Scientist: The target is a WYL domain-containing protein from Bacillota: MPVNINFFRRSLCKNIFNAHQARWIRERTWHHSQQIEENPDGSLILTLKVSSLDAVKRWVMSFGAHAEVLSPPELQKEIKSDLQKMLQFYSN

The starting binder is a nanobody, with both chains numbered sequentially: EVQLVESGGGQVETGGSLRLSCQASGSTSSIYRTAWFRQRPGKEREFVATINSAGTSTTYGSSVKGRFTISRDNAKSTVYLQMNSLKPEDTAVYYCYAIGEDGSSWGQGTQVTVSS

Predicted structure:
Amino acid sequence: MPVNINFFRRSLCKNIFNAHQARWIRERTWHHSQQIEENPDGSLILTLKVSSLDAVKRWVMSFGAHAEVLSPPELQKEIKSDLQKMLQFYSN
Amino acid sequence: EVQLVESGGGQVETGGSLRLSCQASGSTSSIYRTAWFRQRPGKEREFVATINSAGTSTTYGSSVKGRFTISRDNAKSTVYLQMNSLKPEDTAVYYCYAIGEDGSSWGQGTQVTVSS
């Protein structure tokens, strides 16, 4: 039986950090695959090539509103769903 | 690829208003953020305002906050900069800048001149 090679695919995950957070992000290597694009407004795009989005989701969400996932759409959808549920915890 | 065309520049008196437009064409659905920059005479380009693709998050440079408003109309692939209470120091070439999946793009710029 052939192994499904999609089982080992890596996903390209793009994240943008606002100028505030970007000052700290550029100071560390977060992942060996990371690629950084610095923007003239002080924001920063950090791209990762990963086999699992779970760890990236937890990591990016730890920055709160200072970080936005630009791709992939699957990760954006998961974060949106989680945030909608979390908002209900803090709504009157 | 995304192409950006600015319009709406011109001459206006101190205290006046102008609205700049940045119309995008090409791969416009891949734009993540659009920004305005300006280059005043003898100065480096400086940040003015930015807006995300959904139009829900905006940030302004300190010198324009409260006077300028960035907005967007996604049906027209257009981002606007409403400039109110204009001052002579707002005289500059204003540039549209887009950050997208395929990289970033600059427009050609539009001149704004504020006379005293």

Colleague: Every structure and outcome here is a model's prediction rather than a lab measurement.

Scientist: With Y97E and S104M in CDR3, does the binder become less sticky?

Colleague: Yes, far less, by prediction. Binder Y97 packs against target P40, while S104 only grazes target E37. The variant has no reliable pose. Replacing a ring on proline with a charge may hurt, but the two mutations aren't separated.

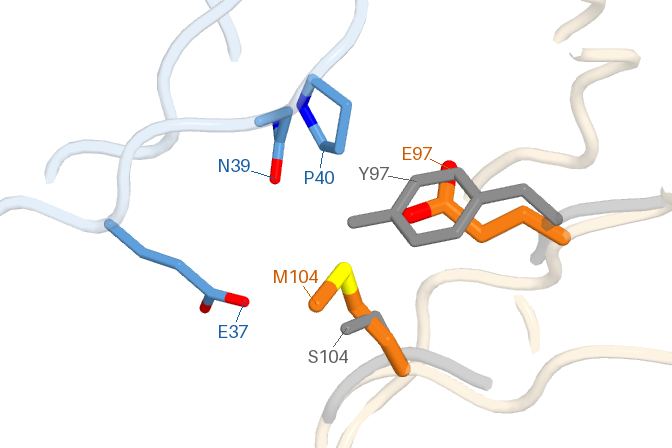
Y97E and S104M near target E37, N39 and P40, with old side chains gray, new ones orange and target residues blue. Throughout, dashed lines are the polar contacts of just the one model drawn; a bond that most other predictions lack is treated as absent in the text.

Scientist: Does the Y32W, I99H variant lose affinity?

Colleague: Yes, predicted affinity falls sharply. Y32 in CDR1 rests on target K14 and L70, and I99 in CDR3 on target N39. The variant finds no convincing placement, perhaps because the new rings fit poorly.

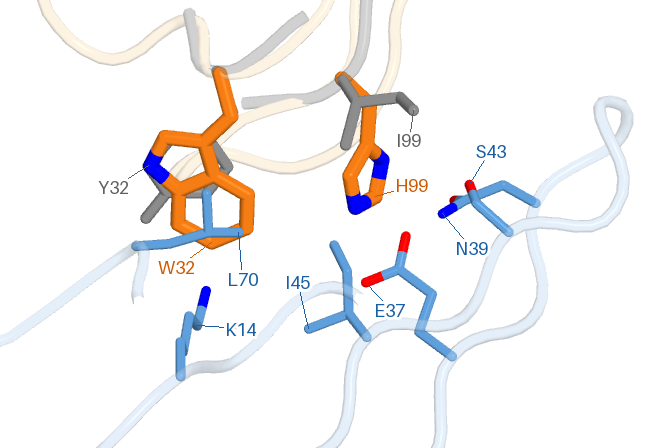
Y32W and I99H laid onto the earlier pose, near target K14, N39 and L70.

Scientist: Does T50D in CDR2 improve complementarity?

Colleague: No, modelled binding worsens. T50 lies at the edge of target D41, and the variant's pose is uncertain. Two neighboring carboxylates would plausibly repel.

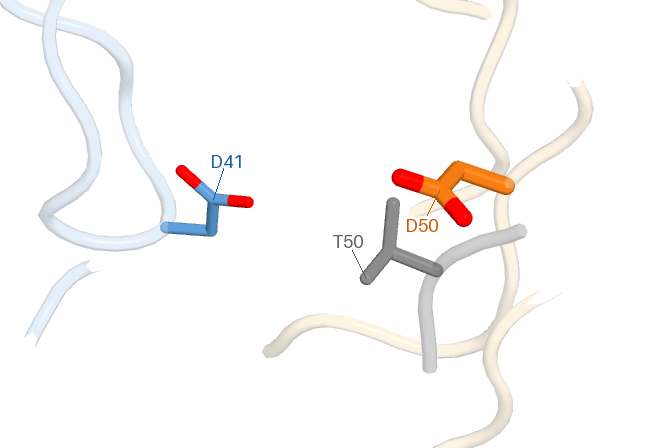
T50D beside target D41.

Scientist: Can I order Y32M with I99M without worrying about losing binding?

Colleague: No, binding is expected to drop steeply. Flexible methionines replace the ring on target K14 and L70 and the branched chain on N39, and no trustworthy pose emerges. Either could be responsible.

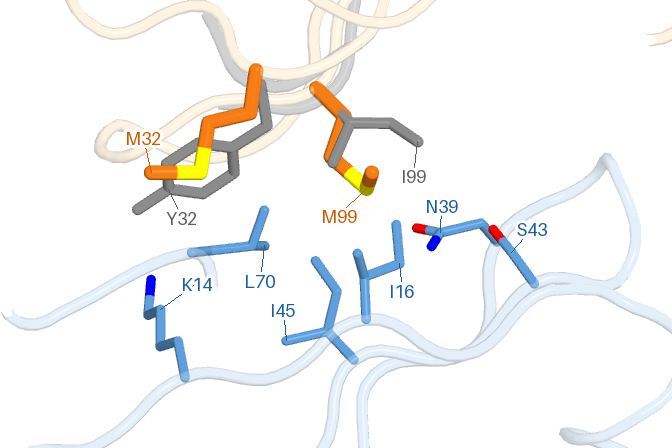
Y32M and I99M laid onto the earlier pose, near target K14, N39 and L70.

Scientist: Were the binder to carry E101D in CDR3, how would it fare?

Colleague: It is predicted to be about level with the best design so far. A backbone hydrogen bond to target K14 gives way to a salt bridge with it. Binder R33 switches its salt bridge from target E68 to D41, T50 also engages D41, and W106 leaves P40. These exchanges seem to cancel, so E101 stays.

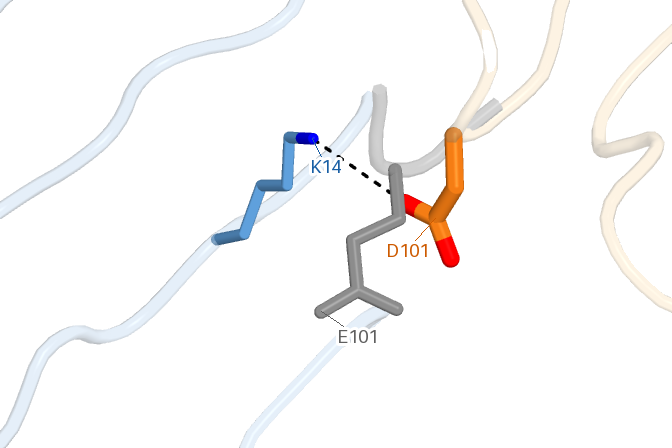
E101D beside target K14.

Scientist: Do Y97S and I99T give the target a stronger partner?

Colleague: No, a much weaker one in the prediction, with no dependable pose. Both become smaller and more polar, which probably strips packing from target P40 and N39.

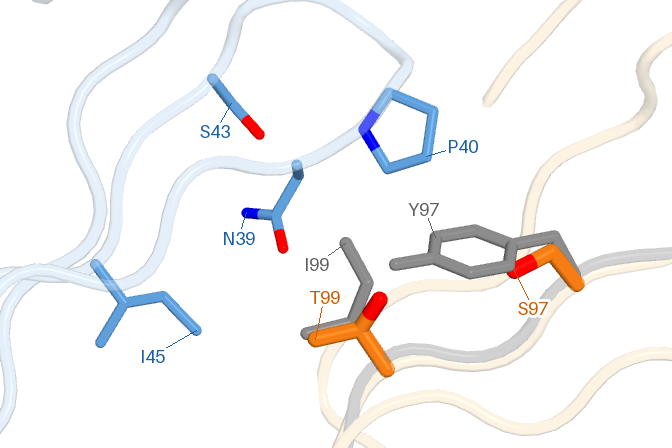
Y97S and I99T laid onto the earlier pose, near target N39 and P40.

Scientist: With I99H and S104H, is the binder less sticky?

Colleague: Yes, computed binding is far weaker. Histidines replace the aliphatic contact with target N39 and the serine skirting E37, and the binder can't be placed reliably. Both I99H variants fare badly, though neither tests it alone.

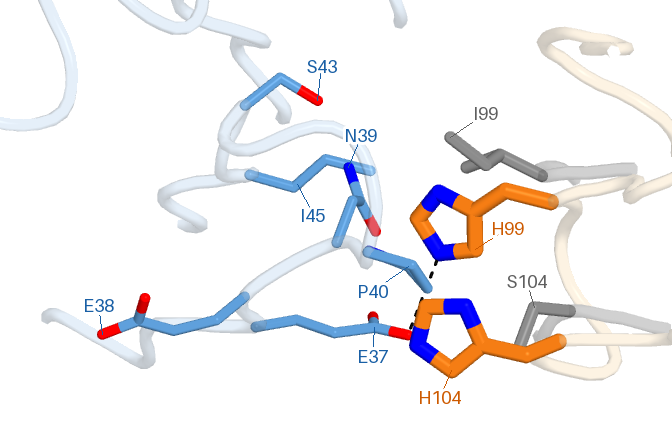
I99H and S104H near target E37, N39 and P40.

Scientist: Does I99L alone lose affinity?

Colleague: No, predicted affinity is roughly preserved. Leucine leans on target N39 as isoleucine does, suggesting that a similar hydrophobic chain suffices. Binder R33 again moves from target E68 to D41, which T50 hydrogen-bonds. The starting design remains the best design so far.

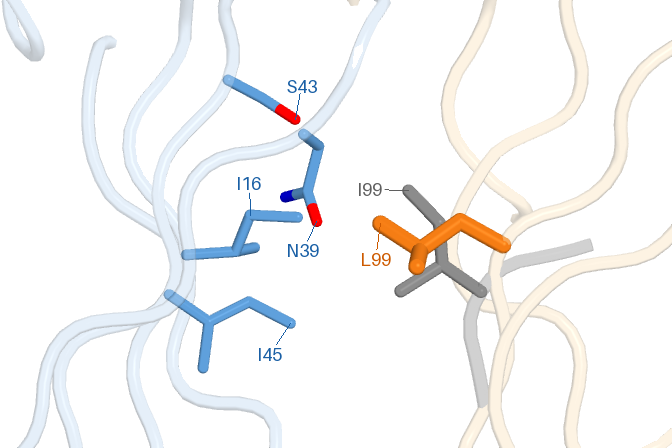
I99L near target I16, N39, S43 and I45.

Scientist: Does S57Q in CDR2 improve complementarity?

Colleague: Yes, modelled binding improves. Serine has no steady contact, whereas the longer glutamine hydrogen-bonds to target N18 and the backbone of A65. Binder R33 trades target E68 for D41 and S43, and T50 bonds to D41, while F37 loses D41 and W106 loses P40. Similar shifts accompany the neutral trials, so glutamine's bonds are the likelier cause. Q57 is carried forward.

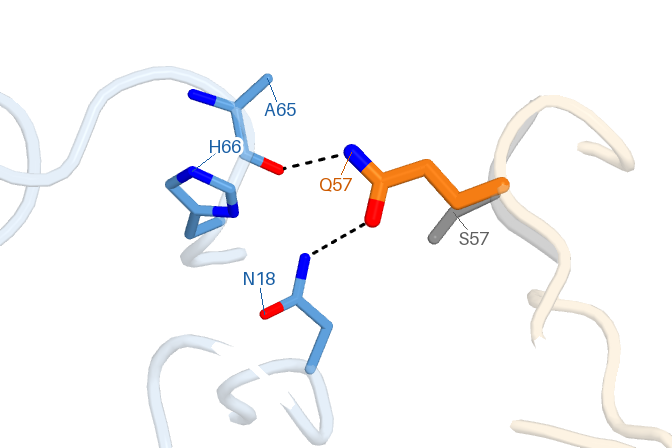
S57Q near target N18, A65 and H66, with the old binder laid onto the new pose.

Scientist: Can I order Y32F with Y97E on that background without risking binding?

Colleague: No, expect a large drop. Y32, now against target K14, I45 and L70, loses only its hydroxyl, while Y97 loses its ring on P40. No credible pose results. Y97E is the more drastic change, but it is never isolated.

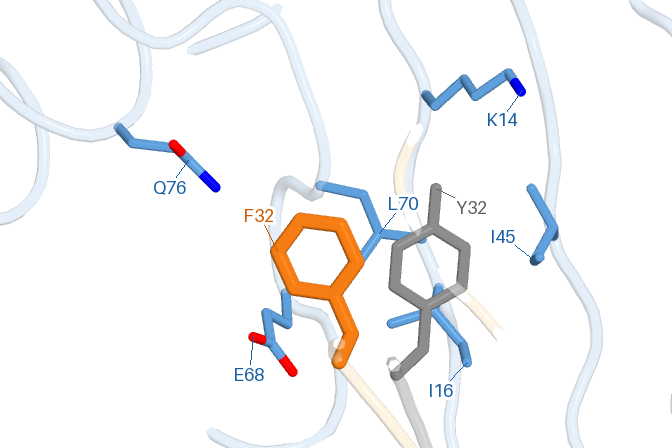
Y32F near target K14, I45 and L70.

Scientist: Were the binder to carry Y32S plus S53R in CDR2, how would it fare?

Colleague: Better than the best design so far, by prediction. S32 gives up tyrosine's contacts, instead touching target I16 and hydrogen-bonding to E68. S53 only brushes E68, but arginine forms a salt bridge with it. Binder E101 also gains a backbone bond to target K14 and contact with S71. The pair plausibly works by satisfying E68, and both are kept.

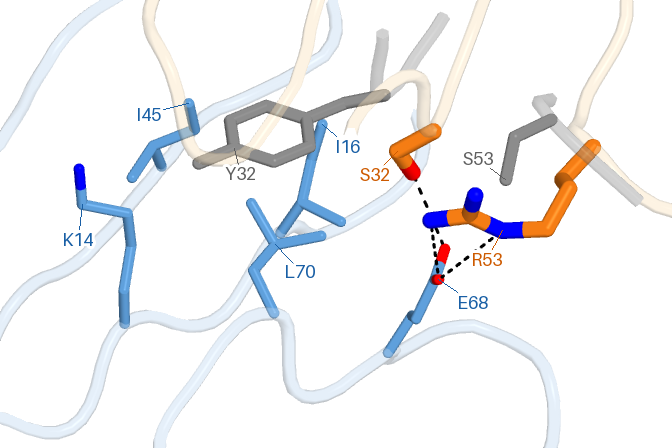
Y32S and S53R near target K14, I16, E68 and L70.

Scientist: Does R33N in CDR1 give the target a stronger partner?

Colleague: Yes, a stronger one as modelled, and it is kept. Asparagine retains target I16, drops S43, and replaces the salt bridge to D41 with a hydrogen bond. Binder R53 adds packing on target E68. A compact polar group may fit here more easily than a long charged one.

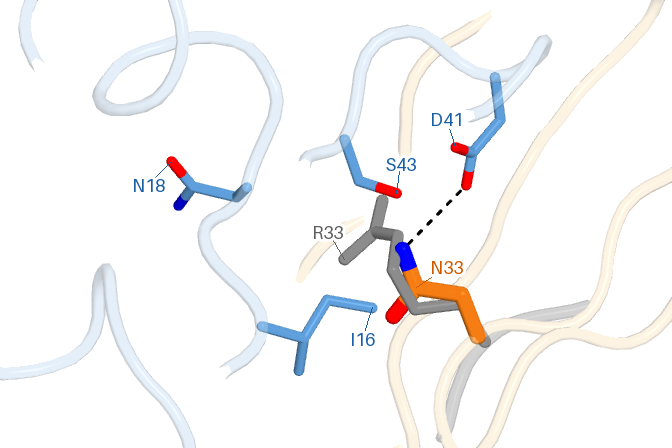
R33N near target I16, D41 and S43.

Scientist: With I99V and E101S, does the binder become less sticky?

Colleague: No, it is predicted to be stickier, and both carry forward. Valine still meets target N39. Serine keeps the backbone bond to K14 and lies against L70 instead of S71, while binder W106 regains target P40. Smaller side chains may let CDR3 settle better, though neither earns separate credit.

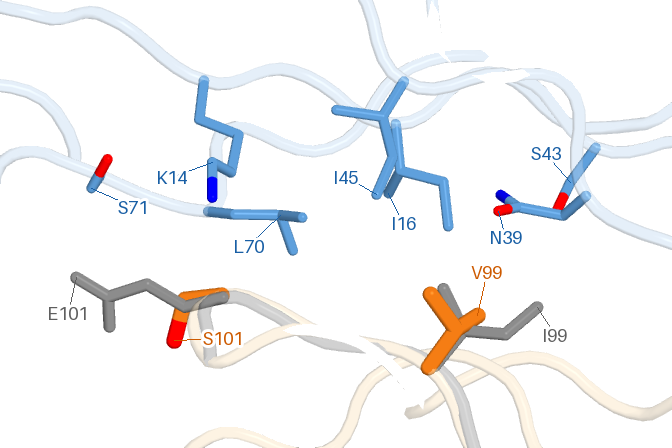
I99V and E101S near target K14, N39, L70 and S71.

Scientist: Does G100D in CDR3 lose affinity?

Colleague: Yes, the computed loss is large. Glycine lightly touches target I45 and L70, and aspartate only L70. Target I16 loses binder S32 and gains V99. Those small shifts hardly explain the drop; perhaps a charge is unwelcome beside hydrophobic residues, or the loop needs glycine's flexibility.

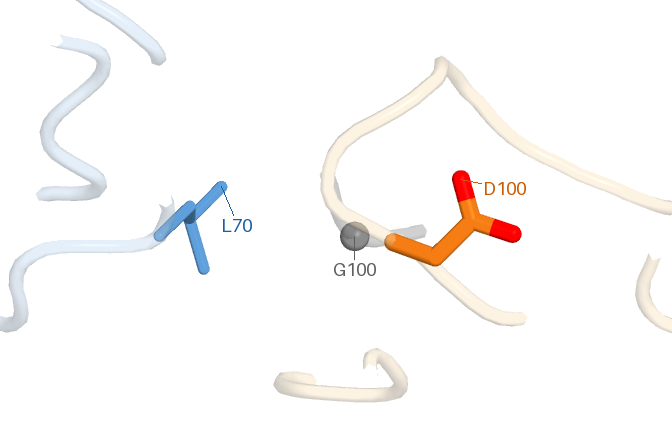
G100D beside target L70.

Scientist: Does N33L improve complementarity?

Colleague: No, predicted binding worsens greatly. Leucine touches target D41 but can't hydrogen-bond to it, and leaves I16. Binder T50 also loses D41, and R53 loses its packing on E68. Arginine and asparagine can both donate hydrogen bonds, which this spot seems to need.

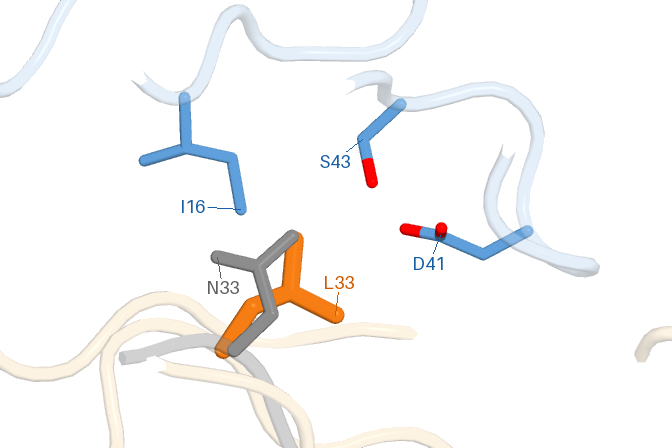
N33L near target I16, D41 and S43.

Scientist: Can I order S101I without worrying about binding?

Colleague: No, binding is expected to drop. Isoleucine keeps both the backbone bond to target K14 and the packing on L70, so the contacts don't explain the loss.

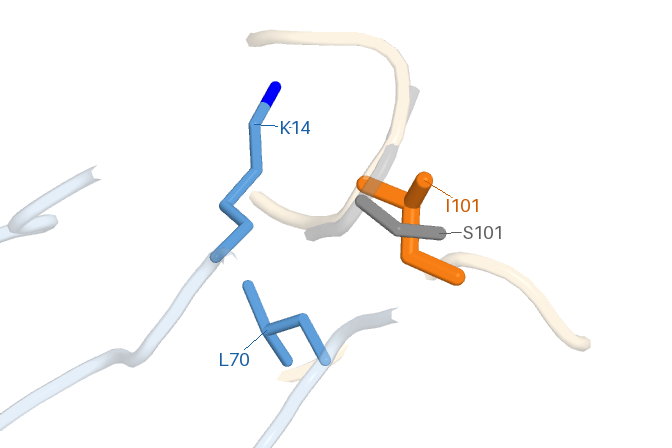
S101I beside target K14 and L70.

Scientist: Were the binder to carry S32Y and R53S, how would it fare?

Colleague: Far worse than the best design so far, by prediction. Restoring the original residues removes the hydrogen bond and salt bridge to target E68, and the pose becomes uncertain. That supports the pair's value without separating their roles.

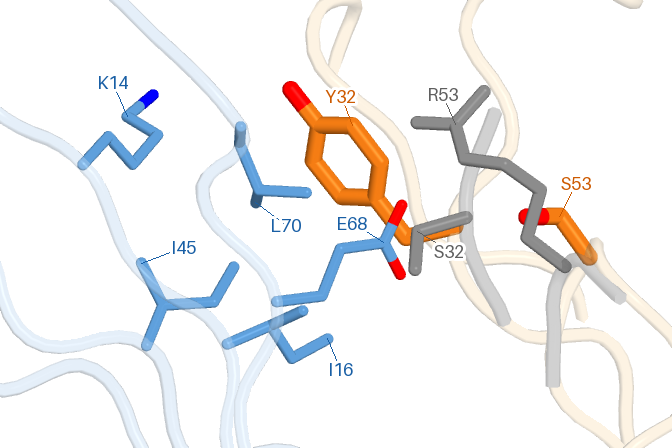
S32Y and R53S near target K14, I16, E68 and L70.

Scientist: Which design comes out best overall?

Colleague: The one with Y32S, R33N, S53R, S57Q, I99V and E101S. It has a confidently modelled interface and is predicted to bind far better than the start: EVQLVESGGGQVETGGSLRLSCQASGSTSSISNTAWFRQRPGKEREFVATINRAGTQTTYGSSVKGRFTISRDNAKSTVYLQMNSLKPEDTAVYYCYAVGSDGSSWGQGTQVTVSS

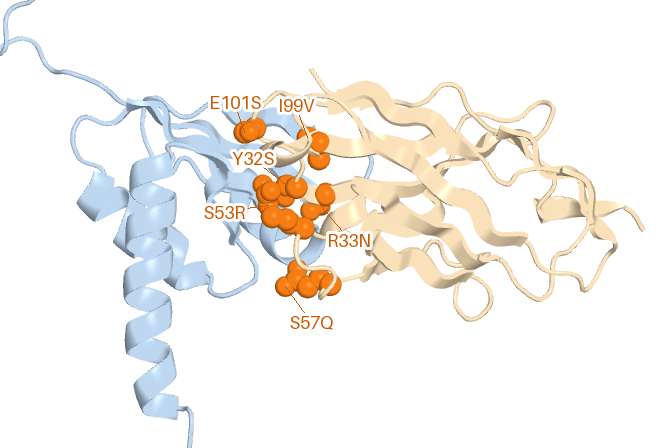
The final complex, with the target pale blue, the binder pale orange and side chains that differ from the start as orange spheres.

Scientist: What does this target want from a binder?

Colleague: The predictions favor hydrogen-bond donors around two target acids: binder S32 and R53 at E68, and N33 and T50 at D41, with S32 and N33 also resting on target I16. They favor a long polar side chain at 57, such as glutamine, reaching target N18 and A65.

For packing, the favored design has aromatic F37, F47, Y97 and W106 around target P40 and D41, and a branched aliphatic residue at 99 against N39. It keeps glycine at 100 and a small serine at 101, beside target K14 and L70.

The predictions disfavor aspartate at binder positions 50 and 100, leucine at 33 and isoleucine at 101. Replacing Y97, or putting histidine, methionine or threonine at 99, also looks risky, although that evidence comes only from paired mutations.